# Substitutions in a minibinder against a DUF1801 domain-containing protein

The target was a DUF1801 domain-containing protein from Bacteroidota.

Target sequence: MKTTLEAYYTKQPEAIRECLLALKAIVLRLDARITHVRKFQIPFFYLGNRKLAFLWVNRKKLLFGFVTDKSVLPQQEGTRKRNHFETIEINPDEDIPQEYIVARLQALITLYDECDGGMCQTAYPL

Starting binder sequence: SEEEEEEEEEESNYRLEKAIEIVERRIDKGNKDAARPMIIRLIILAAIMDNENAAKKLQKLLKKLQ

Backbone model:
């Protein structure tokens, strides 16, 4: 049986599908806890209950998204805590910027682990 | 505080609804090329906020532009 997540990959043109599968492998290799679920038609990657990253394809434009959960963001003057995201465009005809993606995602994973271990609260409120 | 976080979430949802209204007006004026990237960004925001109703509405708008 083919899931809606599997269908997302198989419906893409070959070059885009191969690129998406490479991105999926890069992300899933980082940490065995990472899960991959399609939510609101978007393929997300999660670390526990926090969104970590996502994939987006529209009109053959491929985006890789980084999600930062508001629980690990410092309060900033004049702003309110919100989940943030940033995207990079991935060209299927060029090499994937793997080192950049890995560095960004590993930094997020470390931050989430520190926050869940209580170090985030110890560093700021004490 | 929990009270400040609840207020921030309510304000964020309200701002999302207002942004959708702005995008709908742009589509009505025939400015589809400017509206498409806004809709895509708003779909992603709605999904990250777990706002299913907004995400569904925005995806319908995107289909109308296809």
């Amino acid at each position: 049986m083919k899931t809606t997540l599997e269908a997302y990959y198989t419906k893409q043109p070959e070059a885009i599908r191969e690129c998406l599968l490479a991105l999926k492998a890069i992300v899933l290799r980082l940490d065995a806890r990472i899960t991959h679920v399609r939510k609101f038609q978007i393929p997300f990657f999660y670390l526990g209950n926090r969104k970590l990253a996502f994939l987006w394809v529209n009109r053959k434009k491929l985006l890789f998204g980084f999600v930062t959960d508001k629980s690990v963001l410092p309060q900033q003057e004049g702003t309110r805590k919100r989940n943030h995201f940033e995207t990079i465009e991935i060209n299927p005809d060029e090499d994937i910027p793997q080192e950049y993606i890995v560095a960004r995602l590993q930094a997020l994973i470390t931050l989430y682990d520190e926050c869940d271990g209580g170090m985030c609260q110890t560093a700021y409120p004490l | 505080s929990e009270e400040e976080e609840e207020e921030e979430e309510e304000e964020s949802n309200y701002r999302l609804e207002k942004a959708i209204e702005i995008v709908e007006r742009r589509i009505d004026k025939g400015n589809k090329d400017a509206a498409r990237p806004m809709i895509i960004r708003l779909i992603i925001l709605a999904a990250i906020m777990d706002n299913e109703n907004a995400a569904k509405k925005l995806q319908k708008l995107l289909k109308k532009l296809q």

All structures and outcomes were computed rather than measured, with each substitution judged by how a model rated the predicted interface.

## The Phe40 loop and the target's basic patch

The first variant, Q59Y, replaced a glutamine in the binder's third helix that touched target Gln41 and hydrogen-bonded to the backbone of target Phe40. The predicted effect was positive, and the variant became the running best. Tyrosine kept both contacts, so the gain had no obvious source, although a ring may offer more surface while still presenting a polar tip.

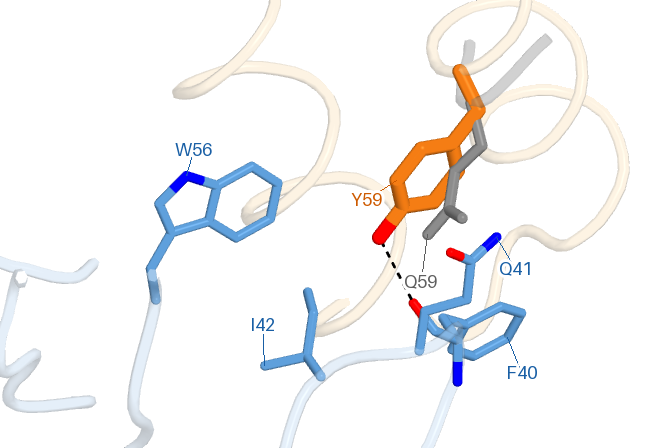
Q59Y beside target Phe40, Gln41, Ile42 and Trp56, with the old side chain gray, the new one orange and target residues blue. Dashes in these pictures mark polar contacts in a single prediction; the text goes by what most predictions agree on, which may be fewer bonds.

In the first helix, S12E replaced a serine that only grazed target Arg82. This was predicted to be helpful and was carried forward. Glu12 formed a salt bridge with target Lys70, lay against Arg82 and hydrogen-bonded to Asn83, including its backbone, while binder Glu11 gained a salt bridge to target Arg80. A longer, acidic side chain probably suited this basic patch in both reach and charge.

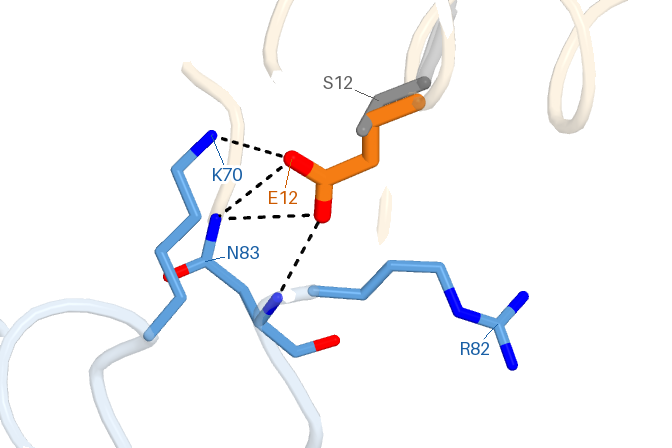
S12E with target Lys70, Arg82 and Asn83.

The next variant combined E9Y, E12S, I43G and A55D. Besides the Glu12 contacts just described, these positions had touched target Lys70 faintly (Glu9), Trp56 (Ile43) and Phe40 (Ala55). By the model, it was far less likely to bind than the running best. The binder shifted, Ser12 lost the polar contacts, Gly43 left Trp56, and Tyr59 lost its hydrogen bond. Tyr9 found no steady partner, and Asp55 placed a charge against Phe40. Reverting position 12 probably contributed, but the blame could not be apportioned.

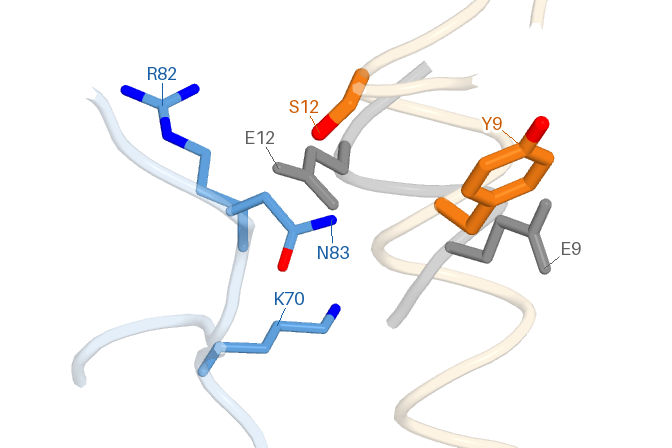
E12S and E9Y with target Lys70, Arg82 and Asn83.

Y59F removed the hydroxyl from the binder tyrosine that lay against target Phe40 and Gln41 and bonded to the Phe40 backbone. The predicted effect was negative. Phe59 touched Gln41 and Trp56 but made no hydrogen bond, and the distant salt bridges from binder Glu7 to target Arg80 and from Glu12 to Lys70 disappeared. The hydroxyl may therefore have helped to seat the whole binder.

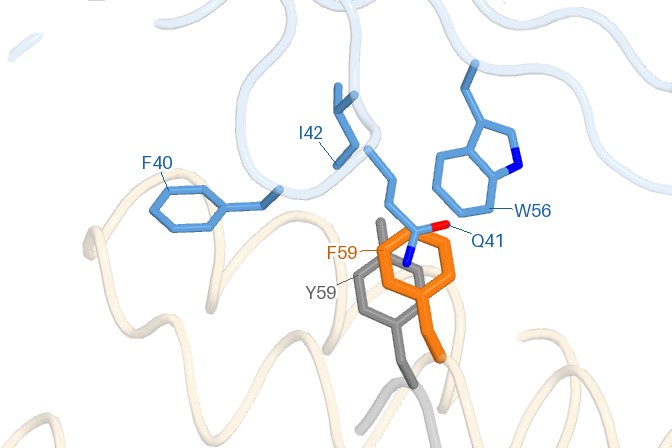
Y59F with target Phe40, Gln41, Ile42 and Trp56.

E52K reversed the charge of a third-helix residue resting on target Phe40. The substitution was predicted to be harmless, though no improvement, and was not kept. Lysine made the same contact, suggesting that the ring met the aliphatic stem common to both side chains.

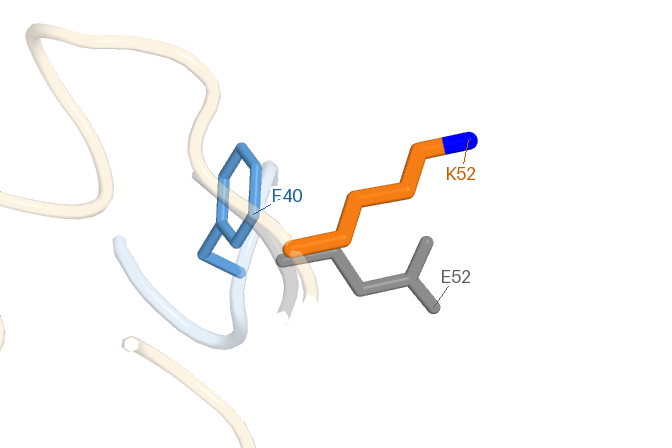
E52K beside target Phe40.

Y59E put an acid in place of the binder tyrosine bonded to the target's Phe40 backbone. This was predicted to be highly damaging. Glu59 touched only Gln41, and binder Glu12 lost its hydrogen bonds to target Asn83. A carboxylate has no ring and normally cannot donate a hydrogen bond, so it probably lacked both useful features of tyrosine.

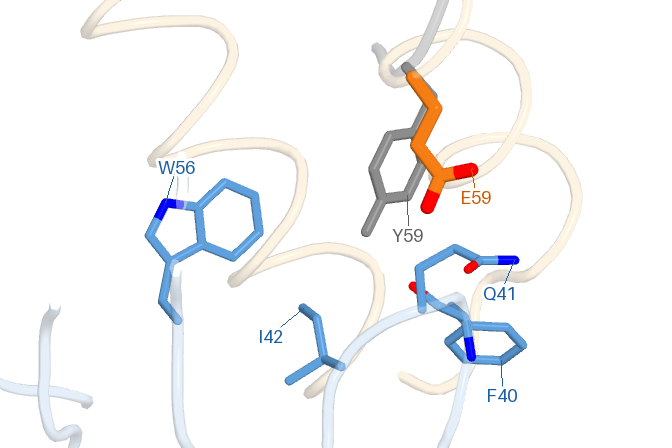
Y59E with target Phe40, Gln41, Ile42 and Trp56.

## The first helix and the interface margins

Binder Glu8, which lay along target Arg80 and Lys81, was replaced in E8W. The model made this variant less likely to bind. Tryptophan retained only the Arg80 contact, while binder Glu7 lost its salt bridge to Arg80 and Glu12 lost a hydrogen bond to Asn83. A bulky, neutral ring seemed a poor match for this charged loop.

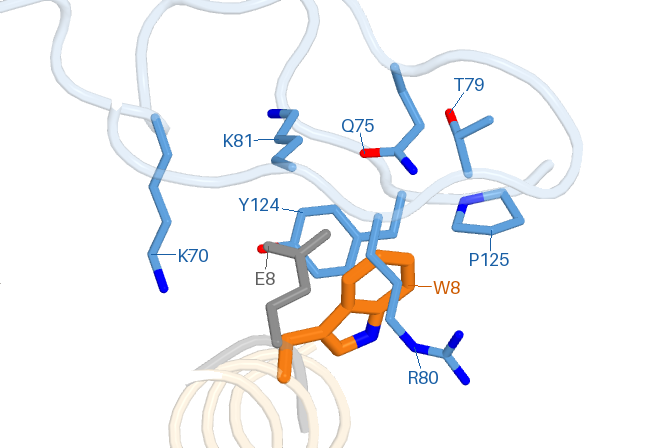
E8W with nearby target residues, including Lys70, Gln75, Arg80 and Lys81.

E9H altered the neighboring glutamate, which merely brushed target Lys70. The predicted effect was neutral, and the running best stood. Histidine brushed Lys70 just as lightly, implying that the charge at position 9 had contributed little.

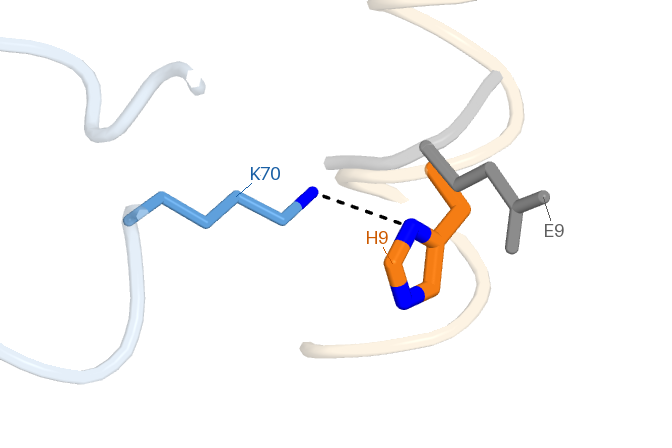
E9H beside target Lys70.

R15P, R41F, Y59T and L65E were then made together. Binder Arg15 had lain against the like-charged target Arg82, Arg41 against Phe85, and Tyr59 against Phe40 and Gln41, while Leu65 had scarcely reached target Arg59. The predicted effect was strongly negative. The model could not place the binder reliably, so no contacts could be read. A helix-breaking proline and the loss of the tyrosine were both plausible causes.

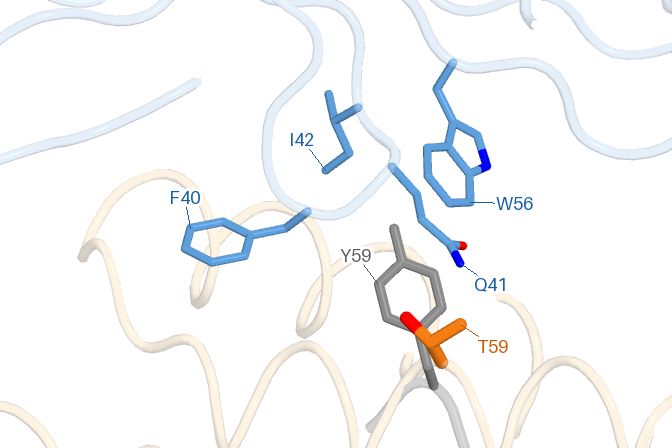
Y59T with target Phe40, Gln41, Ile42 and Trp56.

Another variant joined E8L, E9Y, N51G and L65S. Binder Glu8 had contacted target Arg80 and Lys81, whereas the other three had only skimmed Lys70, Phe40 and Arg59, respectively. The combination was predicted to be harmful. Leu8 kept Arg80 alone, Gly51 stayed marginal, Tyr9 and Ser65 had no steady partners, and Glu12 lost its hydrogen bonds to target Asn83. The resemblance to E8W pointed toward position 8 without isolating it.

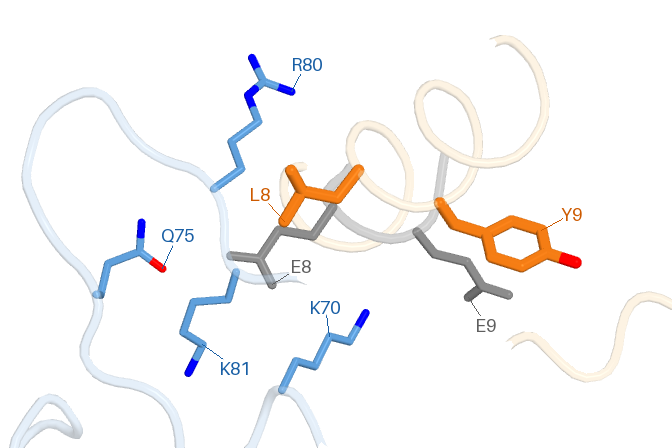
E8L and E9Y with target Lys70, Gln75, Arg80 and Lys81.

E7L, E8D, E9N and R15M all fell in the first helix. Glu7 had formed a salt bridge with target Arg80, Glu8 had lain along Arg80 and Lys81, Glu9 had brushed Lys70, and Arg15 had abutted Arg82. The set was predicted to be advantageous and became the running best.

Asp8 touched target Lys70, formed a salt bridge with Arg80 and hydrogen-bonded to the Lys81 backbone. Leu7 rested on Arg80, Asn9 hydrogen-bonded to Lys70, and Met15 removed a positive charge beside Arg82. Binder Glu4 gained a salt bridge to Arg80 as Glu11 lost one, and Ile48 gained a backbone hydrogen bond to target Lys51. Better placed polar groups and reduced repulsion could both have helped, but no substitution could be credited individually.

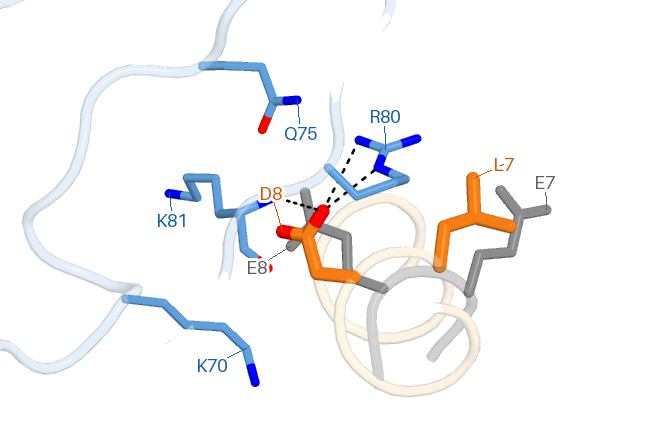
E8D and E7L with target Lys70, Gln75, Arg80 and Lys81.

Q66N shortened the binder's terminal residue, which had no steady contact with the target. It was predicted to be tolerated, without benefit, and was not adopted. Asparagine also remained free, as might be expected outside the interface.

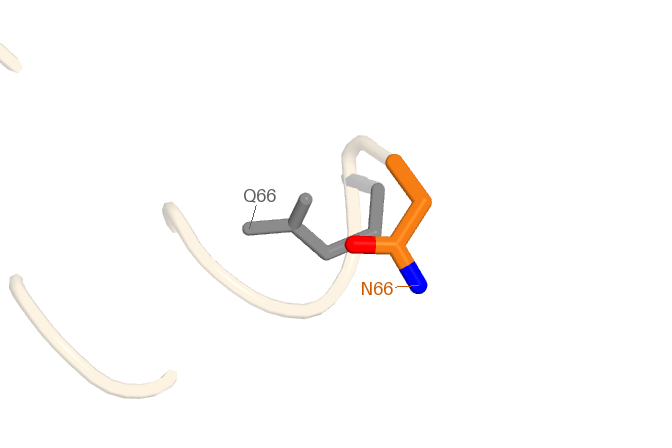
Q66N, with no target residue close enough to be drawn.

In E11M, the binder glutamate replaced was one that now rested on target Arg80 without a salt bridge. The predicted effect was negligible, leaving the running best unchanged. Methionine preserved the contact, so charge here appeared dispensable, perhaps because binder Glu4 and Asp8 already paired with Arg80.

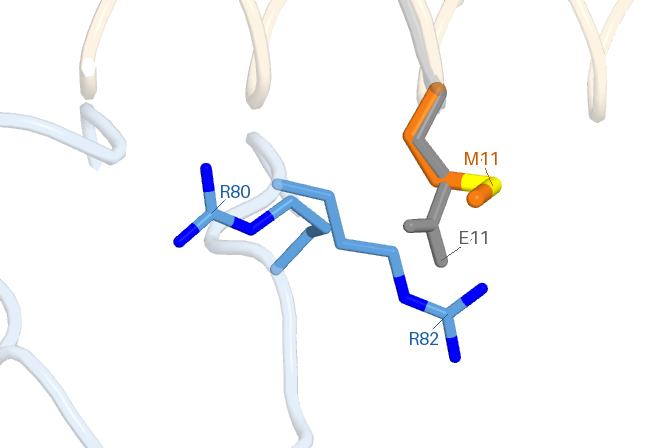
E11M with target Arg80 and Arg82.

## The aromatic face and the Arg80 loop

D8E, K18R, I40D and I48V were introduced together. Binder Asp8 had engaged target Lys70, Arg80 and Lys81, Lys18 had no steady partner, Ile40 had covered Trp56, and Ile48 had nestled among Phe44, Lys51, Val67, Asn83 and Phe85. This variant was much less likely to bind, by the model.

Glu8 kept only its salt bridge and contact with target Arg80, and binder Glu4, Leu7 and Asn9 lost their contacts. Asp40 hydrogen-bonded to target Asn58 but set a charge against Trp56. Val48 left target Lys51 and bonded through its backbone to Asn83 instead, while Arg18 stayed free. Disruption of either the polar network or the nonpolar packing could have explained the loss.

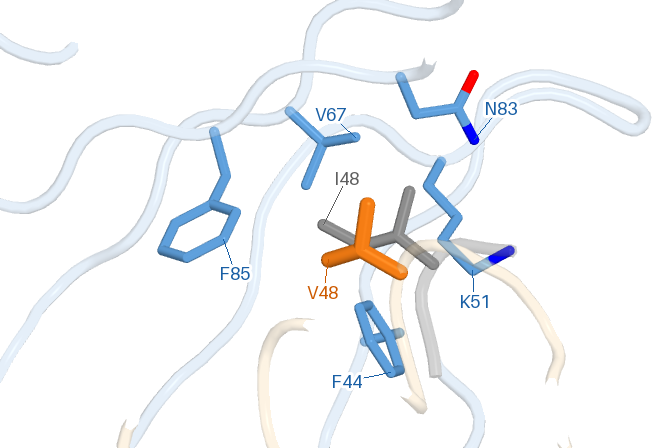
I48V with target Phe44, Lys51, Val67, Asn83 and Phe85.

L45Y enlarged a second-helix leucine that leaned on target Phe85. The model predicted it to be harmless but no better, and it was not retained. Tyr45 kept Phe85 and reached Asn83, while binder Glu12 stopped resting against Asn83. The site apparently had room for a ring, with one contact traded for another.

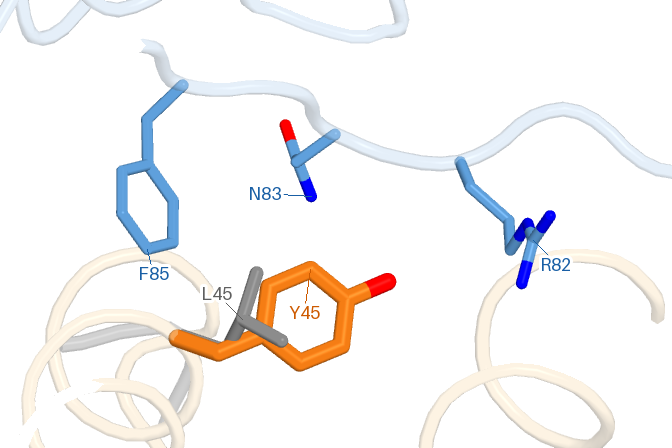
L45Y with target Arg82, Asn83 and Phe85.

D8N, I48T, D50M and Y59H changed residues across the interface: Asp8 at target Arg80, Ile48 between Phe44 and Phe85, Asp50 in a salt bridge with Lys51, and Tyr59 at Phe40. They were predicted to be severely damaging, and no dependable binding arrangement emerged. Removing two salt-bridging charges while altering two packing residues may have weakened too many regions at once.

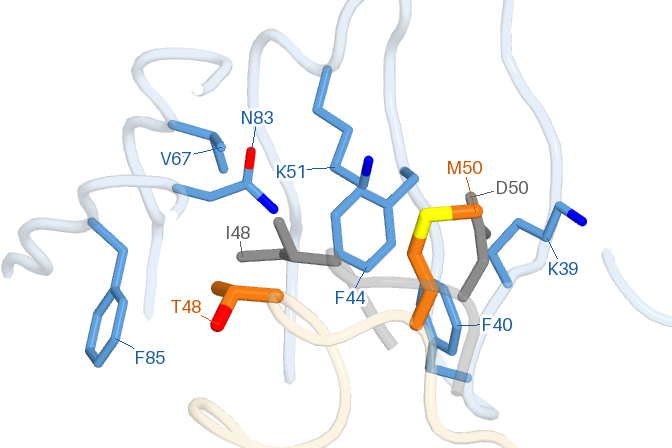
I48T and D50M with target Lys39, Phe40, Phe44, Lys51, Val67, Asn83 and Phe85.

A further variant carried L7E, A34V, I40T and L45R. Binder Leu7 had touched target Arg80, Ile40 had touched Trp56 and Leu45 had touched Phe85, while Ala34 had no steady contact. The predicted effect was negative. Glu7 and Val34 lacked steady partners, and Thr40 still met Trp56. Arg45 kept Phe85 and bonded to the Asn83 backbone but approached target Arg82, and binder Asp8 and Asn9 lost hydrogen bonds. Repulsion between the arginines was one possible cause among several.

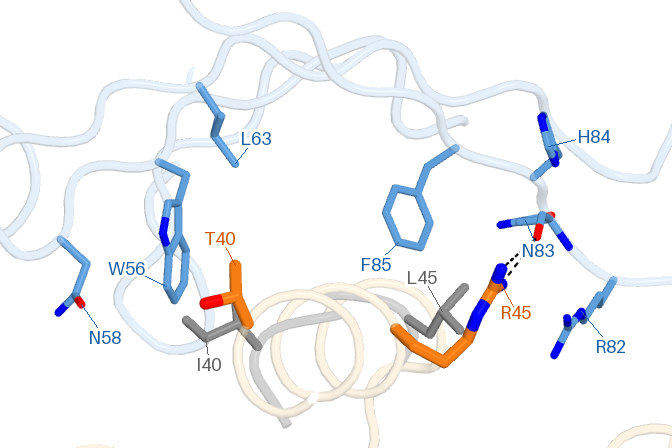
L45R and I40T with nearby target residues, including Trp56, Asn58, Arg82, Asn83 and Phe85.

D8F replaced the binder aspartate that touched target Lys70, formed a salt bridge with Arg80 and bonded to the Lys81 backbone. It was predicted to be very harmful. Phe8 merely lay against Arg80, and binder Glu4 and Leu7 lost their hold on that residue. As a single substitution, it supported the inference that a small acid here organized the surrounding contacts.

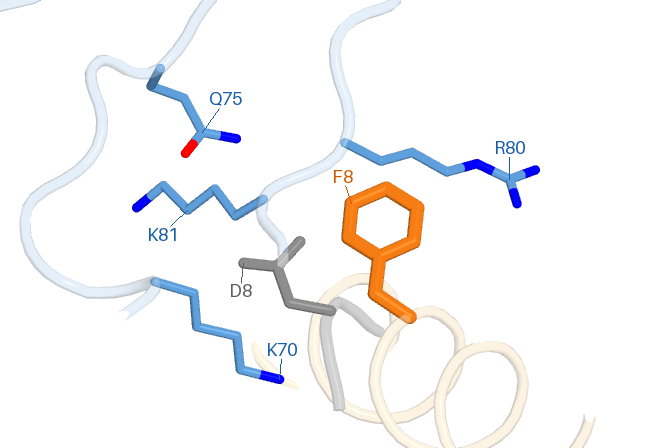
D8F with target Lys70, Gln75, Arg80 and Lys81.

## What the predictions favored at this interface

The best design carried E7L, E8D, E9N, S12E, R15M and Q59Y. Its interface was modelled with confidence, and it was predicted to be far more likely to bind than the starting design.

Final binder sequence: SEEEEELDNEEENYMLEKAIEIVERRIDKGNKDAARPMIIRLIILAAIMDNENAAKKLYKLLKKLQ

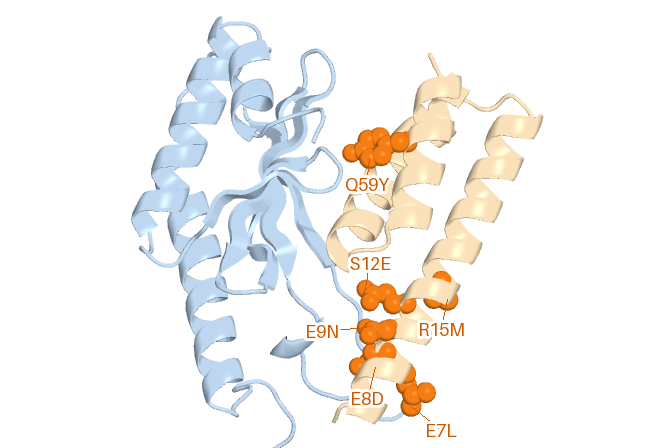
The final complex, with the target pale blue, the binder pale orange and the side chains that differ from the start as orange spheres.

At the basic patch around target Lys70, Arg80 and Arg82, the predictions favored well-placed acids: glutamate at binder position 12, which also bonded to Asn83, and aspartate at position 8. Leu7, Asn9 and Met15 were supported only as a group with Asp8. At the Phe40 loop, they favored tyrosine at binder position 59, probably for combining a ring with a hydrogen-bond donor.

Between these sites, binder Ile40, Ile43, Ile44, Leu45, Ala47 and Ile48 formed a nonpolar surface against the target's Phe40, Phe44, Phe54, Trp56 and Phe85, with binder Asp50 pairing with target Lys51. This surface appeared worth preserving, although the evidence came mostly from contacts and combined substitutions. Binder positions 9, 11, 45, 52 and 66 each tolerated a single substitution without gain.

The predictions argued most directly against bulky aromatics at binder position 8 and against phenylalanine or glutamate at 59. More tentatively, they disfavored proline within the first helix, positive charge beside target Arg82, and smaller or charged residues against the aromatic face.